Nanobody design against a Streptomyces helix-turn-helix protein

The target was a helix-turn-helix protein from Streptomyces, possibly a single domain of it: MGDQVWEDGDMRAEKPRSYVIEGQWPYAVLDEEAPVAAHYGQEVALRVAEAMKLRGLTQEALARRADLGQVTISRVLQGEVYPDLVTLAKLEQALRADVYPTGLYRVHE

The starting nanobody, numbered sequentially along its chain, was: EVQLVESGGGLVQTGDSLRLSCAASGSIFDNLLSAWFRQAPGKQRELVARVFDEDNPIYADFAKVRFTISRDTAKQTVYLQMSSLRPEDTAVYYCAVIESFKYYWGQGTQVTVSS

Predicted structure:
């Protein structure tokens, strides 16, 4: 009945980390009913975290490099939001890394 | 219908290396996300490593330098190469593949690292 209720721009999906059933975000198992976007959000969080470690960047330093708020980076890493295209593009440019998980859809095939 | 069988576990000493194998049945490695998890006594299962694209493996912090995940599509097998093993790596190690965003698990292989 209410599967498609919208509030404050939040889609029908809960925030990505809400789908964790075992382990701790983002190193976790997601519920089998998690939307595909939650899996994409998980992979983005993992890749951002890995790229930051390789470059020795703090969230604050990455925020300055990417021209993003530090809160935005924190929320992406913590699974609080689904990152939008602008955020992804800025992160990839700042990290010089593929943050978007190209081809993840093939897991479904 | 995905069936996974882990092997390669055992008792080793601190500093040793060990390679875990996970044999999968069916046509699964072209499009599947493969992973290794571990579960120490009294703890929840935790990710060790995952890969869906050989160019972008992901590792937990404790595994990042010491462990390597890889796949051999000809053998339908996922590997976890573990080096510089420590007592805290003692756990049951589980192979997982993800198909249709569902996890399929093996039965696990015990790794015990003595001092």
């Amino acid at each position: 009945m209410g599967d498609q209720v919208w509030e404050d721009g939040d889609m029908r999906a809960e925030k990505p980390r809400s789908y964790v059933i075992e382990g701790q975000w983002p190193y976790a198992v997601l519920d089998e009913e998690a939307p595909v976007a939650a899996h994409y959000g998980q992979e983005v969080a993992l890749r951002v975290a890995e790229a930051m470690k390789l470059r020795g960047l703090t969230q604050e330093a990455l925020a300055r490099r990417a021209d993003l708020g530090q809160v935005t980076i924190s929320r992406v890493l913590q699974g609080e939001v689904y990152p939008d295209l602008v955020t992804l593009a800025k992160l990839e440019q700042a990290l010089r890394a593929d943050v978007y998980p190209t081809g993840l859809y093939r897991v479904h095939e | 219908e995905v069936q996974l069988v882990e092997s390669g576990g055992g008792l080793v000493q601190t500093g040793d290396s060990l390679r875990l194998s996970c044999a999968a049945s069916g046509s699964i490695f072209d499009n599947l996300l493969s992973a290794w998890f571990r579960q120490a006594p009294g703890k929840q299962r935790e990710l060790v490593a995952r890969v869906f694209d050989e160019d972008n493996p992901i590792y937990a912090d404790f595994a990042k330098v010491r462990f390597t995940i890889s796949r051999d599509t000809a053998k339908q097998t996922v590997y976890l190469q573990m080096s510089s093993l420590r007592p805290e790596d003692t756990a049951v190690y589980y192979c997982a593949v993800i198909e249709s965003f569902k996890y399929y698990w093996g039965q696990g292989t015990q790794v015990t690292v003595s001092s």

All structures were modeled, and the effects on binding were estimated from them without any experimental test.

1. The first design changed L to V at position 33 in CDR1 and Y to R at position 103 in CDR3. Computed binding went down, so the starting sequence remained the working design. Binder L33 had rested against target V107, and binder Y103 against target V29. A shorter side chain and a charged one may have covered these valines less well, but the variant could not be placed reliably on the target.

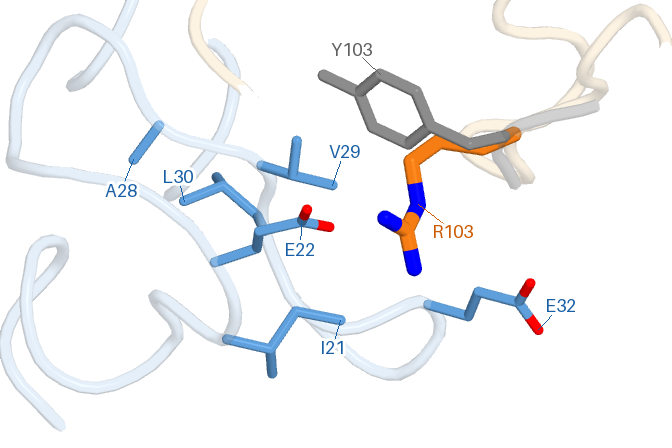
Y to R at position 103 near target I21, E22 and V29, with the old side chain gray, the new one orange and target residues blue. In every panel, a dashed line is a polar contact in that particular model; some don't hold up in repeat predictions, and the text doesn't count them.

2. Changing N to R at position 56 in CDR2 and S to N at position 100 in CDR3 left predicted affinity about the same, and neither mutation was kept. Binder position 56 exchanged its contact with target R47 for a glancing one with L54. Binder N100 preserved the backbone hydrogen bond to target V107, which needs no particular side chain, and also met H108. Binder D55 gained a salt bridge to target R47, while binder R50 and F52 lost contacts, so gains and losses may have canceled.

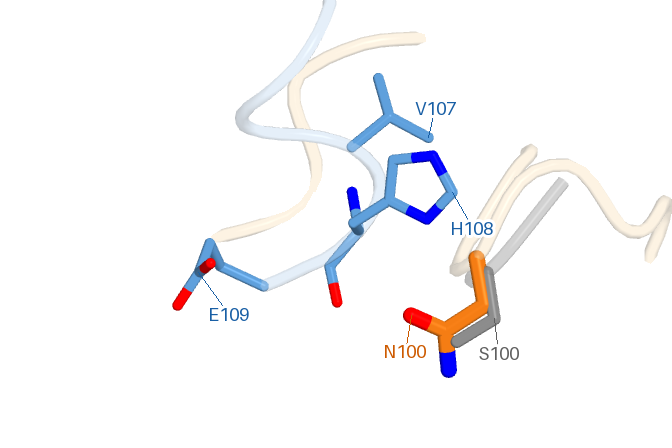
S to N at position 100, beside target V107, H108 and E109.

3. With R to Y at position 50 in CDR2 and S to N at position 100, the design ranked worse and was set aside. Binder R50 had formed a salt bridge with target E43, a hydrogen bond with Q42 and a nonpolar contact with L46. Tyrosine cannot supply the positive charge, a plausible cost given that N100 had been tolerated in design 2. No dependable model of the complex was available to confirm this.

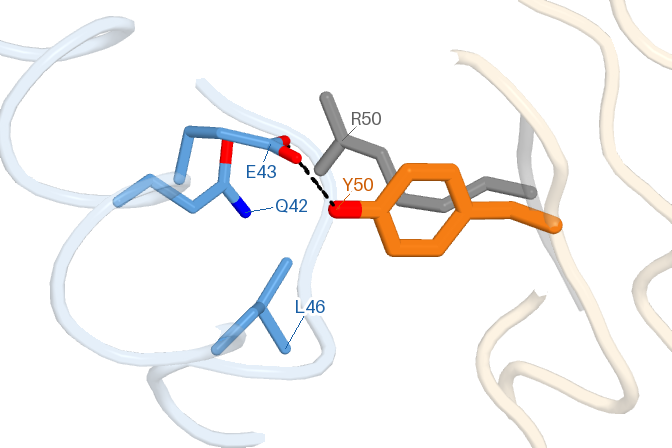
R to Y at position 50, with target Q42, E43 and L46.

4. This design combined R to F at position 50, N to D at position 56 and S to D at position 100. Predicted affinity was far lower, and the working design stood. Phenylalanine could offer target E43 and Q42 neither a charge nor a hydrogen bond, and the two aspartates made the binder more negative. The bound arrangement was uncertain, so the loss could not be divided among the three mutations.

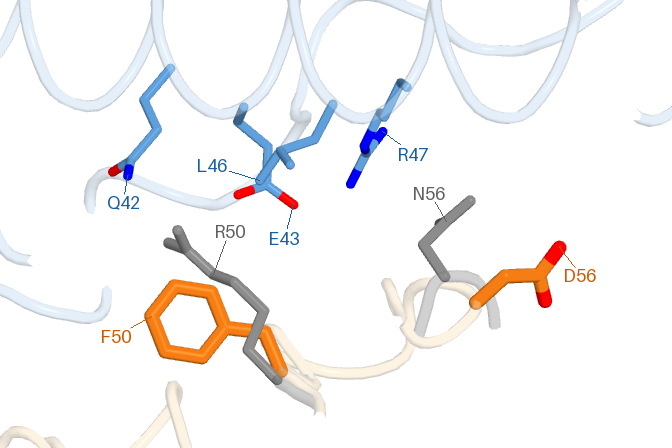
R to F at position 50 and N to D at position 56, overlaid on the earlier pose near target Q42, E43, L46 and R47.

5. Pairing R to I at position 50 with S to D at position 100 lowered computed binding, and both were dropped. Isoleucine could in principle suit target L46, but it could not replace the salt bridge to E43. Although no trustworthy pose emerged, the result fitted a preference for arginine at binder position 50, with a cost from D100 also possible.

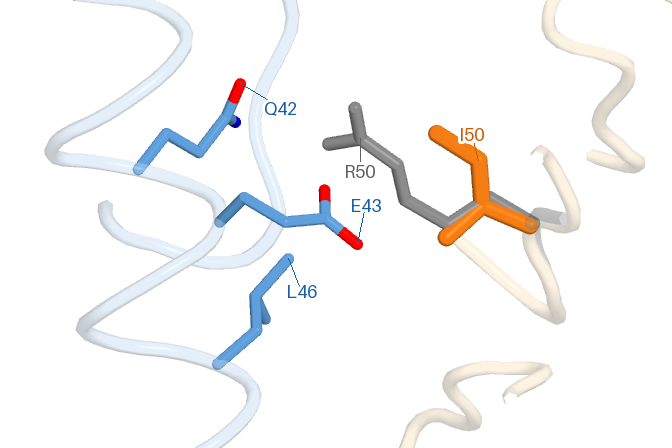
R to I at position 50, superimposed on the earlier pose beside target Q42, E43 and L46.

6. Next came F to I at position 52 and Y to R at position 59, both in CDR2, with Y to F at position 103. The variant ranked worse and was not kept. Binder F52 had lain against target E43, R47, P101 and L104, whereas binder Y59 only grazed target Y27. Isoleucine may have filled the ring's space poorly, but the new contacts were unresolved and either companion mutation could have contributed.

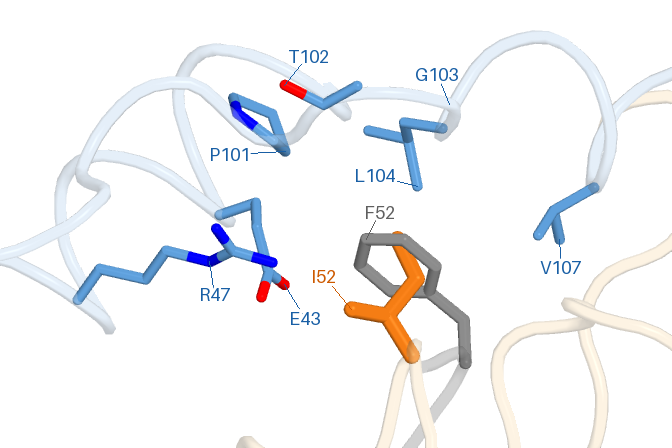
F to I at position 52, among target E43, R47, P101 and L104.

7. Within CDR3, S to A at position 100 and Y to L at position 103 gave lower predicted affinity, leaving the working design unchanged. Alanine can still make a backbone hydrogen bond like the one to target V107, and leucine is nonpolar like target V29. The flat tyrosine ring may have fitted V29 better, though without a reliable complex the contacts did not explain the loss.

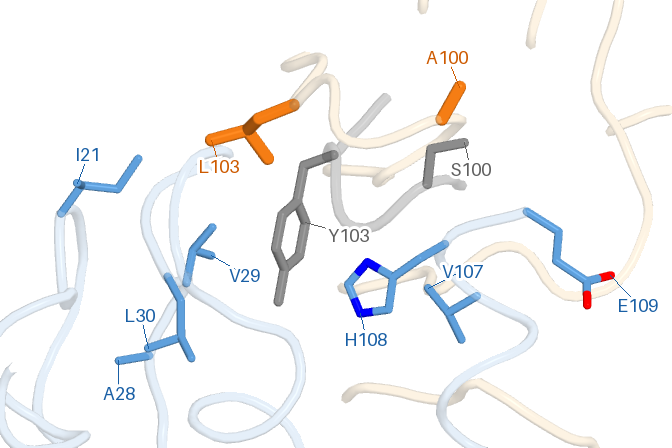
Y to L at position 103 and S to A at position 100, with target V29, V107 and H108.

8. The same sites were changed again, S to N at position 100 and Y to W at position 103. Computed binding fell, and the pair was discarded. The modeling did not settle on a pose. Since N100 had been tolerated in design 2, suspicion fell on the bulkier tryptophan, suggesting that an aromatic ring alone was not enough beside target V29.

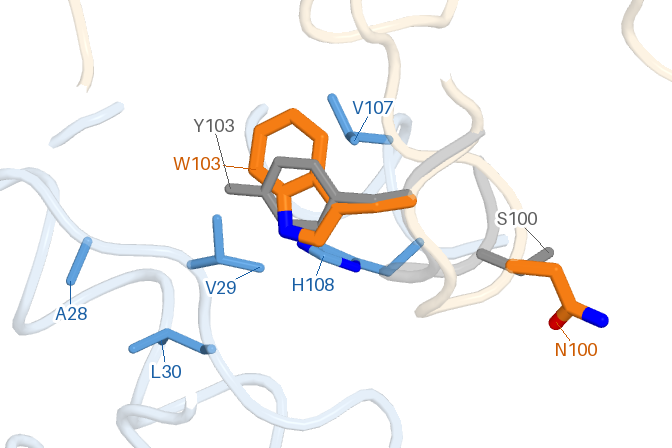
Y to W at position 103 and S to N at position 100, near target V29, V107 and H108.

9. A design carrying F to E at position 52 and F to N at position 101 in CDR3 ranked worse and was not pursued. Binder F101 had contacted target V36, H39, V107 and H108. Both mutations replaced broad nonpolar rings with polar groups, and one put an acid where F52 had met target E43. Lost packing and charge repulsion were reasonable explanations, but the variant's placement remained uncertain.

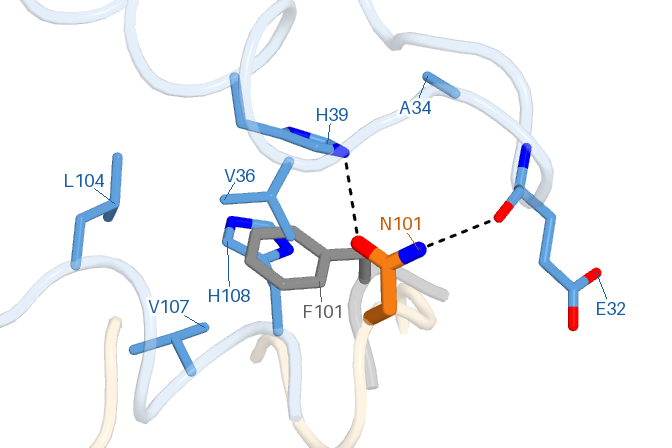
F to N at position 101, among target V36, H39, V107 and H108.

10. The mutations here were L to S at position 32 in CDR1, F to S at position 52 and N to F at position 56. Predicted affinity was essentially unchanged, so the working design stayed. Binder S52 lost the ring's contacts, while S32 and F56 only brushed target V107 and E50, respectively. Binder L33 and I98 also left target V107. A new salt bridge from binder D53 to target R106 and a hydrogen bond from binder E54 to target T102 may have compensated, so F52 appeared dispensable in this setting.

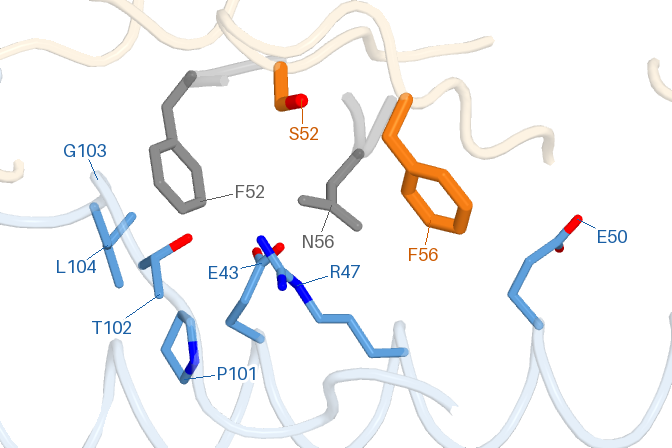
F to S at position 52 and N to F at position 56, near target E43, R47, E50 and L104.

11. In this design, F to S at position 52 and N to F at position 56 came with I to F at position 98 in CDR3. Computed binding rose sharply, and this became the working design. The binder shifted, with F98 lying against target H39 and L104 where I98 had touched V107. Binder I28 and L32 reached target H108, and binder N31 gained a backbone hydrogen bond to target R106. Neither S52 nor F56 held a steady contact, and binder R50 lost target Q42 and L46. The larger ring at position 98 probably helped seat the new pose, although design 10 also differed at position 32, so its effect was not isolated.

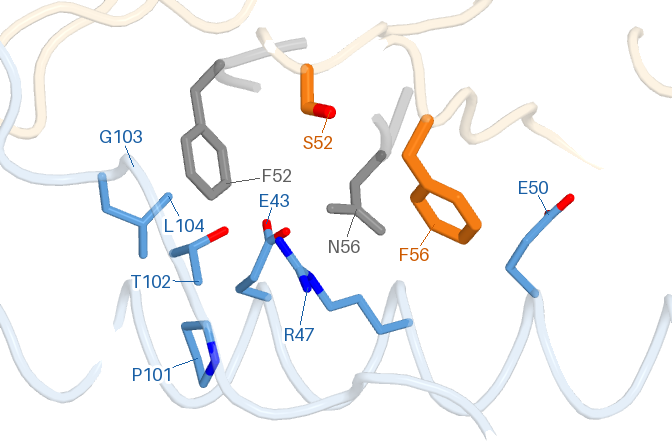
F to S at position 52 and N to F at position 56, with target E43, R47, P101 and L104.

12. The new working design received N to L at position 31 in CDR1, D to H at position 53 in CDR2 and S to N at position 100. It ranked far worse with them, and none was retained. Binder N31 had hydrogen-bonded to target R106 and E109, whereas L31 made no lasting contact. Binder H53 traded a salt bridge with target R106 for contacts with T102 and G103. Binder N100 touched target V107 but lacked the backbone bond from S100 to target R106. All three sites thus lost links to that arginine, which may explain the size of the drop.

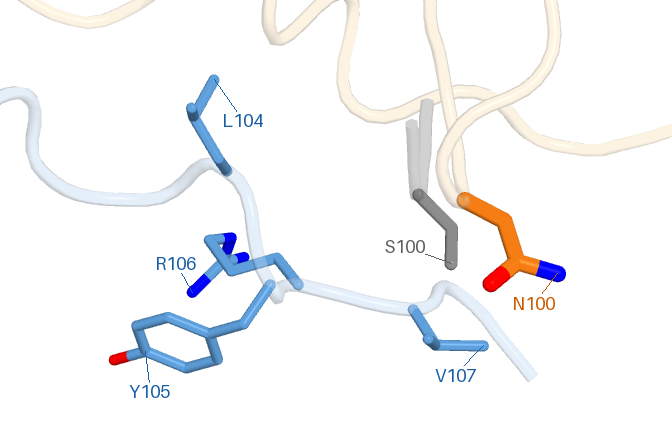
S to N at position 100, alongside target L104, Y105, R106 and V107.

13. After L to P at position 33, Y to L at position 59 and F to L at position 101, predicted affinity was much lower, and the variant was rejected. Binder F101 had nestled among target V36, H39, Y40, L104 and Y105, with a backbone hydrogen bond to L104. Leucine kept only the V36 contact. Binder positions 33 and 59 had been marginal at the interface, making the lost ring the likeliest cause, though proline, now against target G103, could also have distorted CDR1.

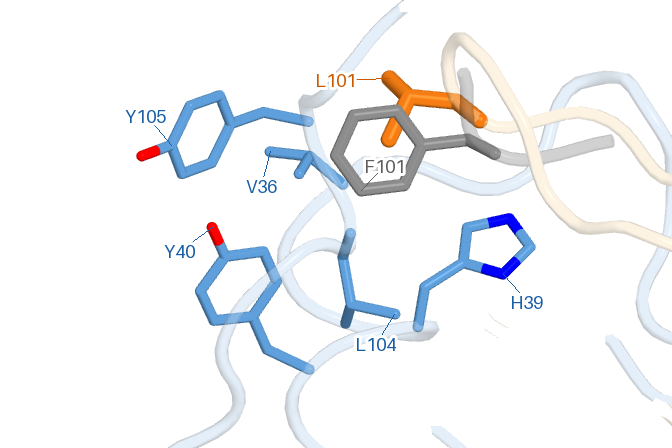
F to L at position 101, among target V36, H39, Y40, L104 and Y105.

14. Introducing N to L at position 31 and S to N at position 100 sent computed binding steeply down, so design 11 remained the working design. Both original residues had made backbone hydrogen bonds with target R106, and the variant had no reliable pose. This pair was therefore enough for a large predicted loss without the histidine of design 12, although the share of each mutation was unknown.

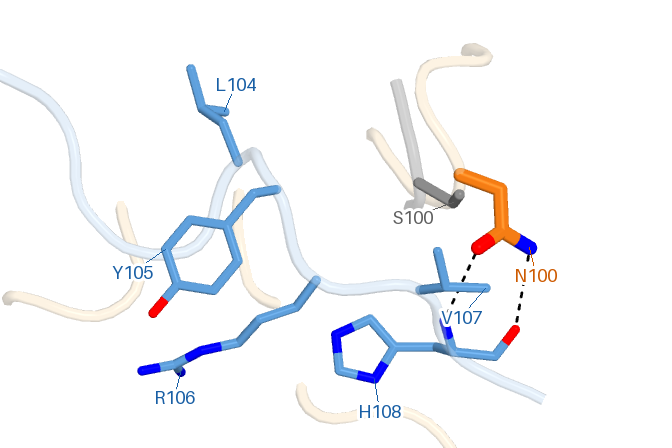
S to N at position 100, beside the target stretch from L104 to H108.

15. Two neighboring CDR2 mutations followed, D to H at position 53 and E to D at position 54. Predicted affinity was higher, and both entered the working design. Binder H53 gave up the salt bridge to target R106 and instead leaned against T102 and R106, while binder D54 only skimmed target T102. Binder N31 gained a hydrogen bond to target R106, binder F56 met target R47, and binder F101 formed a backbone hydrogen bond to target H39. These gains apparently outweighed the lost backbone bonds from binder S100 and F101 to target R106 and L104, but neither mutation was tested alone.

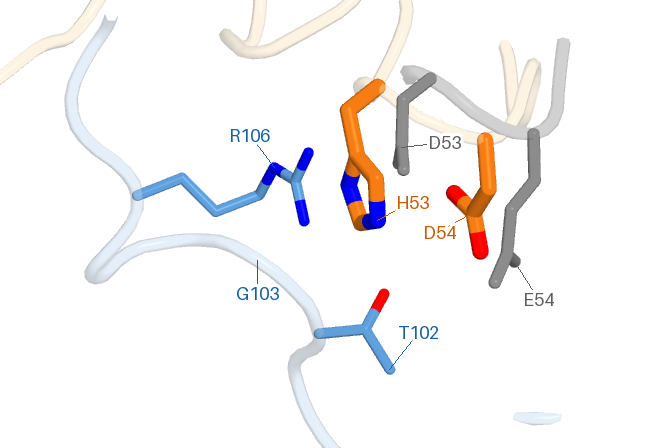
D to H at position 53 and E to D at position 54, with target T102, G103 and R106.

16. This design made three changes: S to N at position 27 in CDR1, R to H at position 50 and I to T at position 58 in CDR2. It ranked worse and was not adopted. Binder position 27 stayed at the fringe of target H108. Histidine, shorter than arginine and mostly neutral, reduced the salt bridge with target E43 to a hydrogen bond, and threonine offered target L46 less nonpolar surface. Binder Y103 also lost target V29. A new salt bridge from binder D54 to target R47 seemed insufficient to offset these changes.

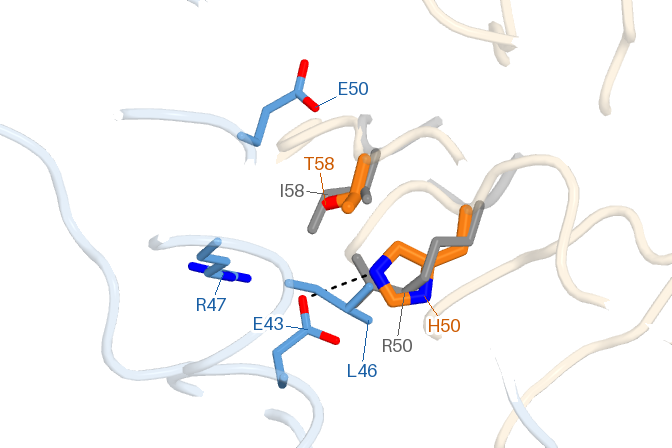
R to H at position 50 and I to T at position 58, near target E43, L46, R47 and E50.

17. With N to I at position 31, L to R at position 33 and R to H at position 50, computed binding went down, and the working design was retained. In a shifted pose, binder R33 took over the salt bridge to target E43 and hydrogen-bonded to Q42, while binder H50 sat against target Y27 and L46. However, binder I31 lost the hydrogen bonds to target R106, and binder I28 and L32 lost contacts along target R106 to H108. Satisfying E43 from another position apparently did not make up for loosening CDR1.

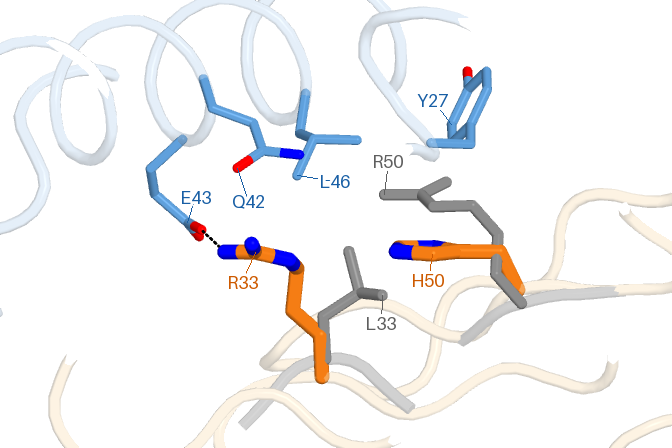
R to H at position 50 and L to R at position 33, with the old binder overlaid on the new pose near target Y27, Q42, E43 and L46.

The best design overall was design 15, which ranked far better than the start and had a confidently predicted interface: EVQLVESGGGLVQTGDSLRLSCAASGSIFDNLLSAWFRQAPGKQRELVARVSHDDFPIYADFAKVRFTISRDTAKQTVYLQMSSLRPEDTAVYYCAVFESFKYYWGQGTQVTVSS

It carried F to S at position 52, N to F at position 56 and I to F at position 98 from design 11, together with D to H at position 53 and E to D at position 54.

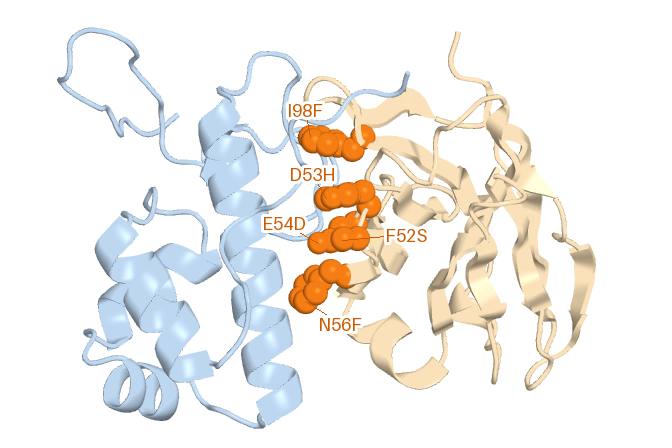
The whole final complex, with the target pale blue, the binder pale orange and side chains that differ from the start as orange spheres.

The predictions favored a binder that brought aromatic rings to the target's helix and loop around H39 and L104. Binder F98 met both residues, and F101 also reached target V36, Y40 and Y105. Along target R106 to H108, they favored hydrogen-bonding residues at binder N31 and E99, supported by packing from I28, L32 and H53. The target's helical face was matched by complementary charges, with binder R50, K64 and D61 pairing with target E43, E50 and K53, and by nonpolar binder I58 against target L46. Binder F37, Y103 and W105 covered target V29, while binder R45 paired with target E22.

The changes to avoid, all judged from combined mutations, were replacing binder R50 or Y103, removing the ring at position 101 and putting an aliphatic side chain at position 31. Position 52 could be small when accompanied by F56. An added salt bridge did not ensure higher predicted affinity when packing or hydrogen bonds were lost elsewhere.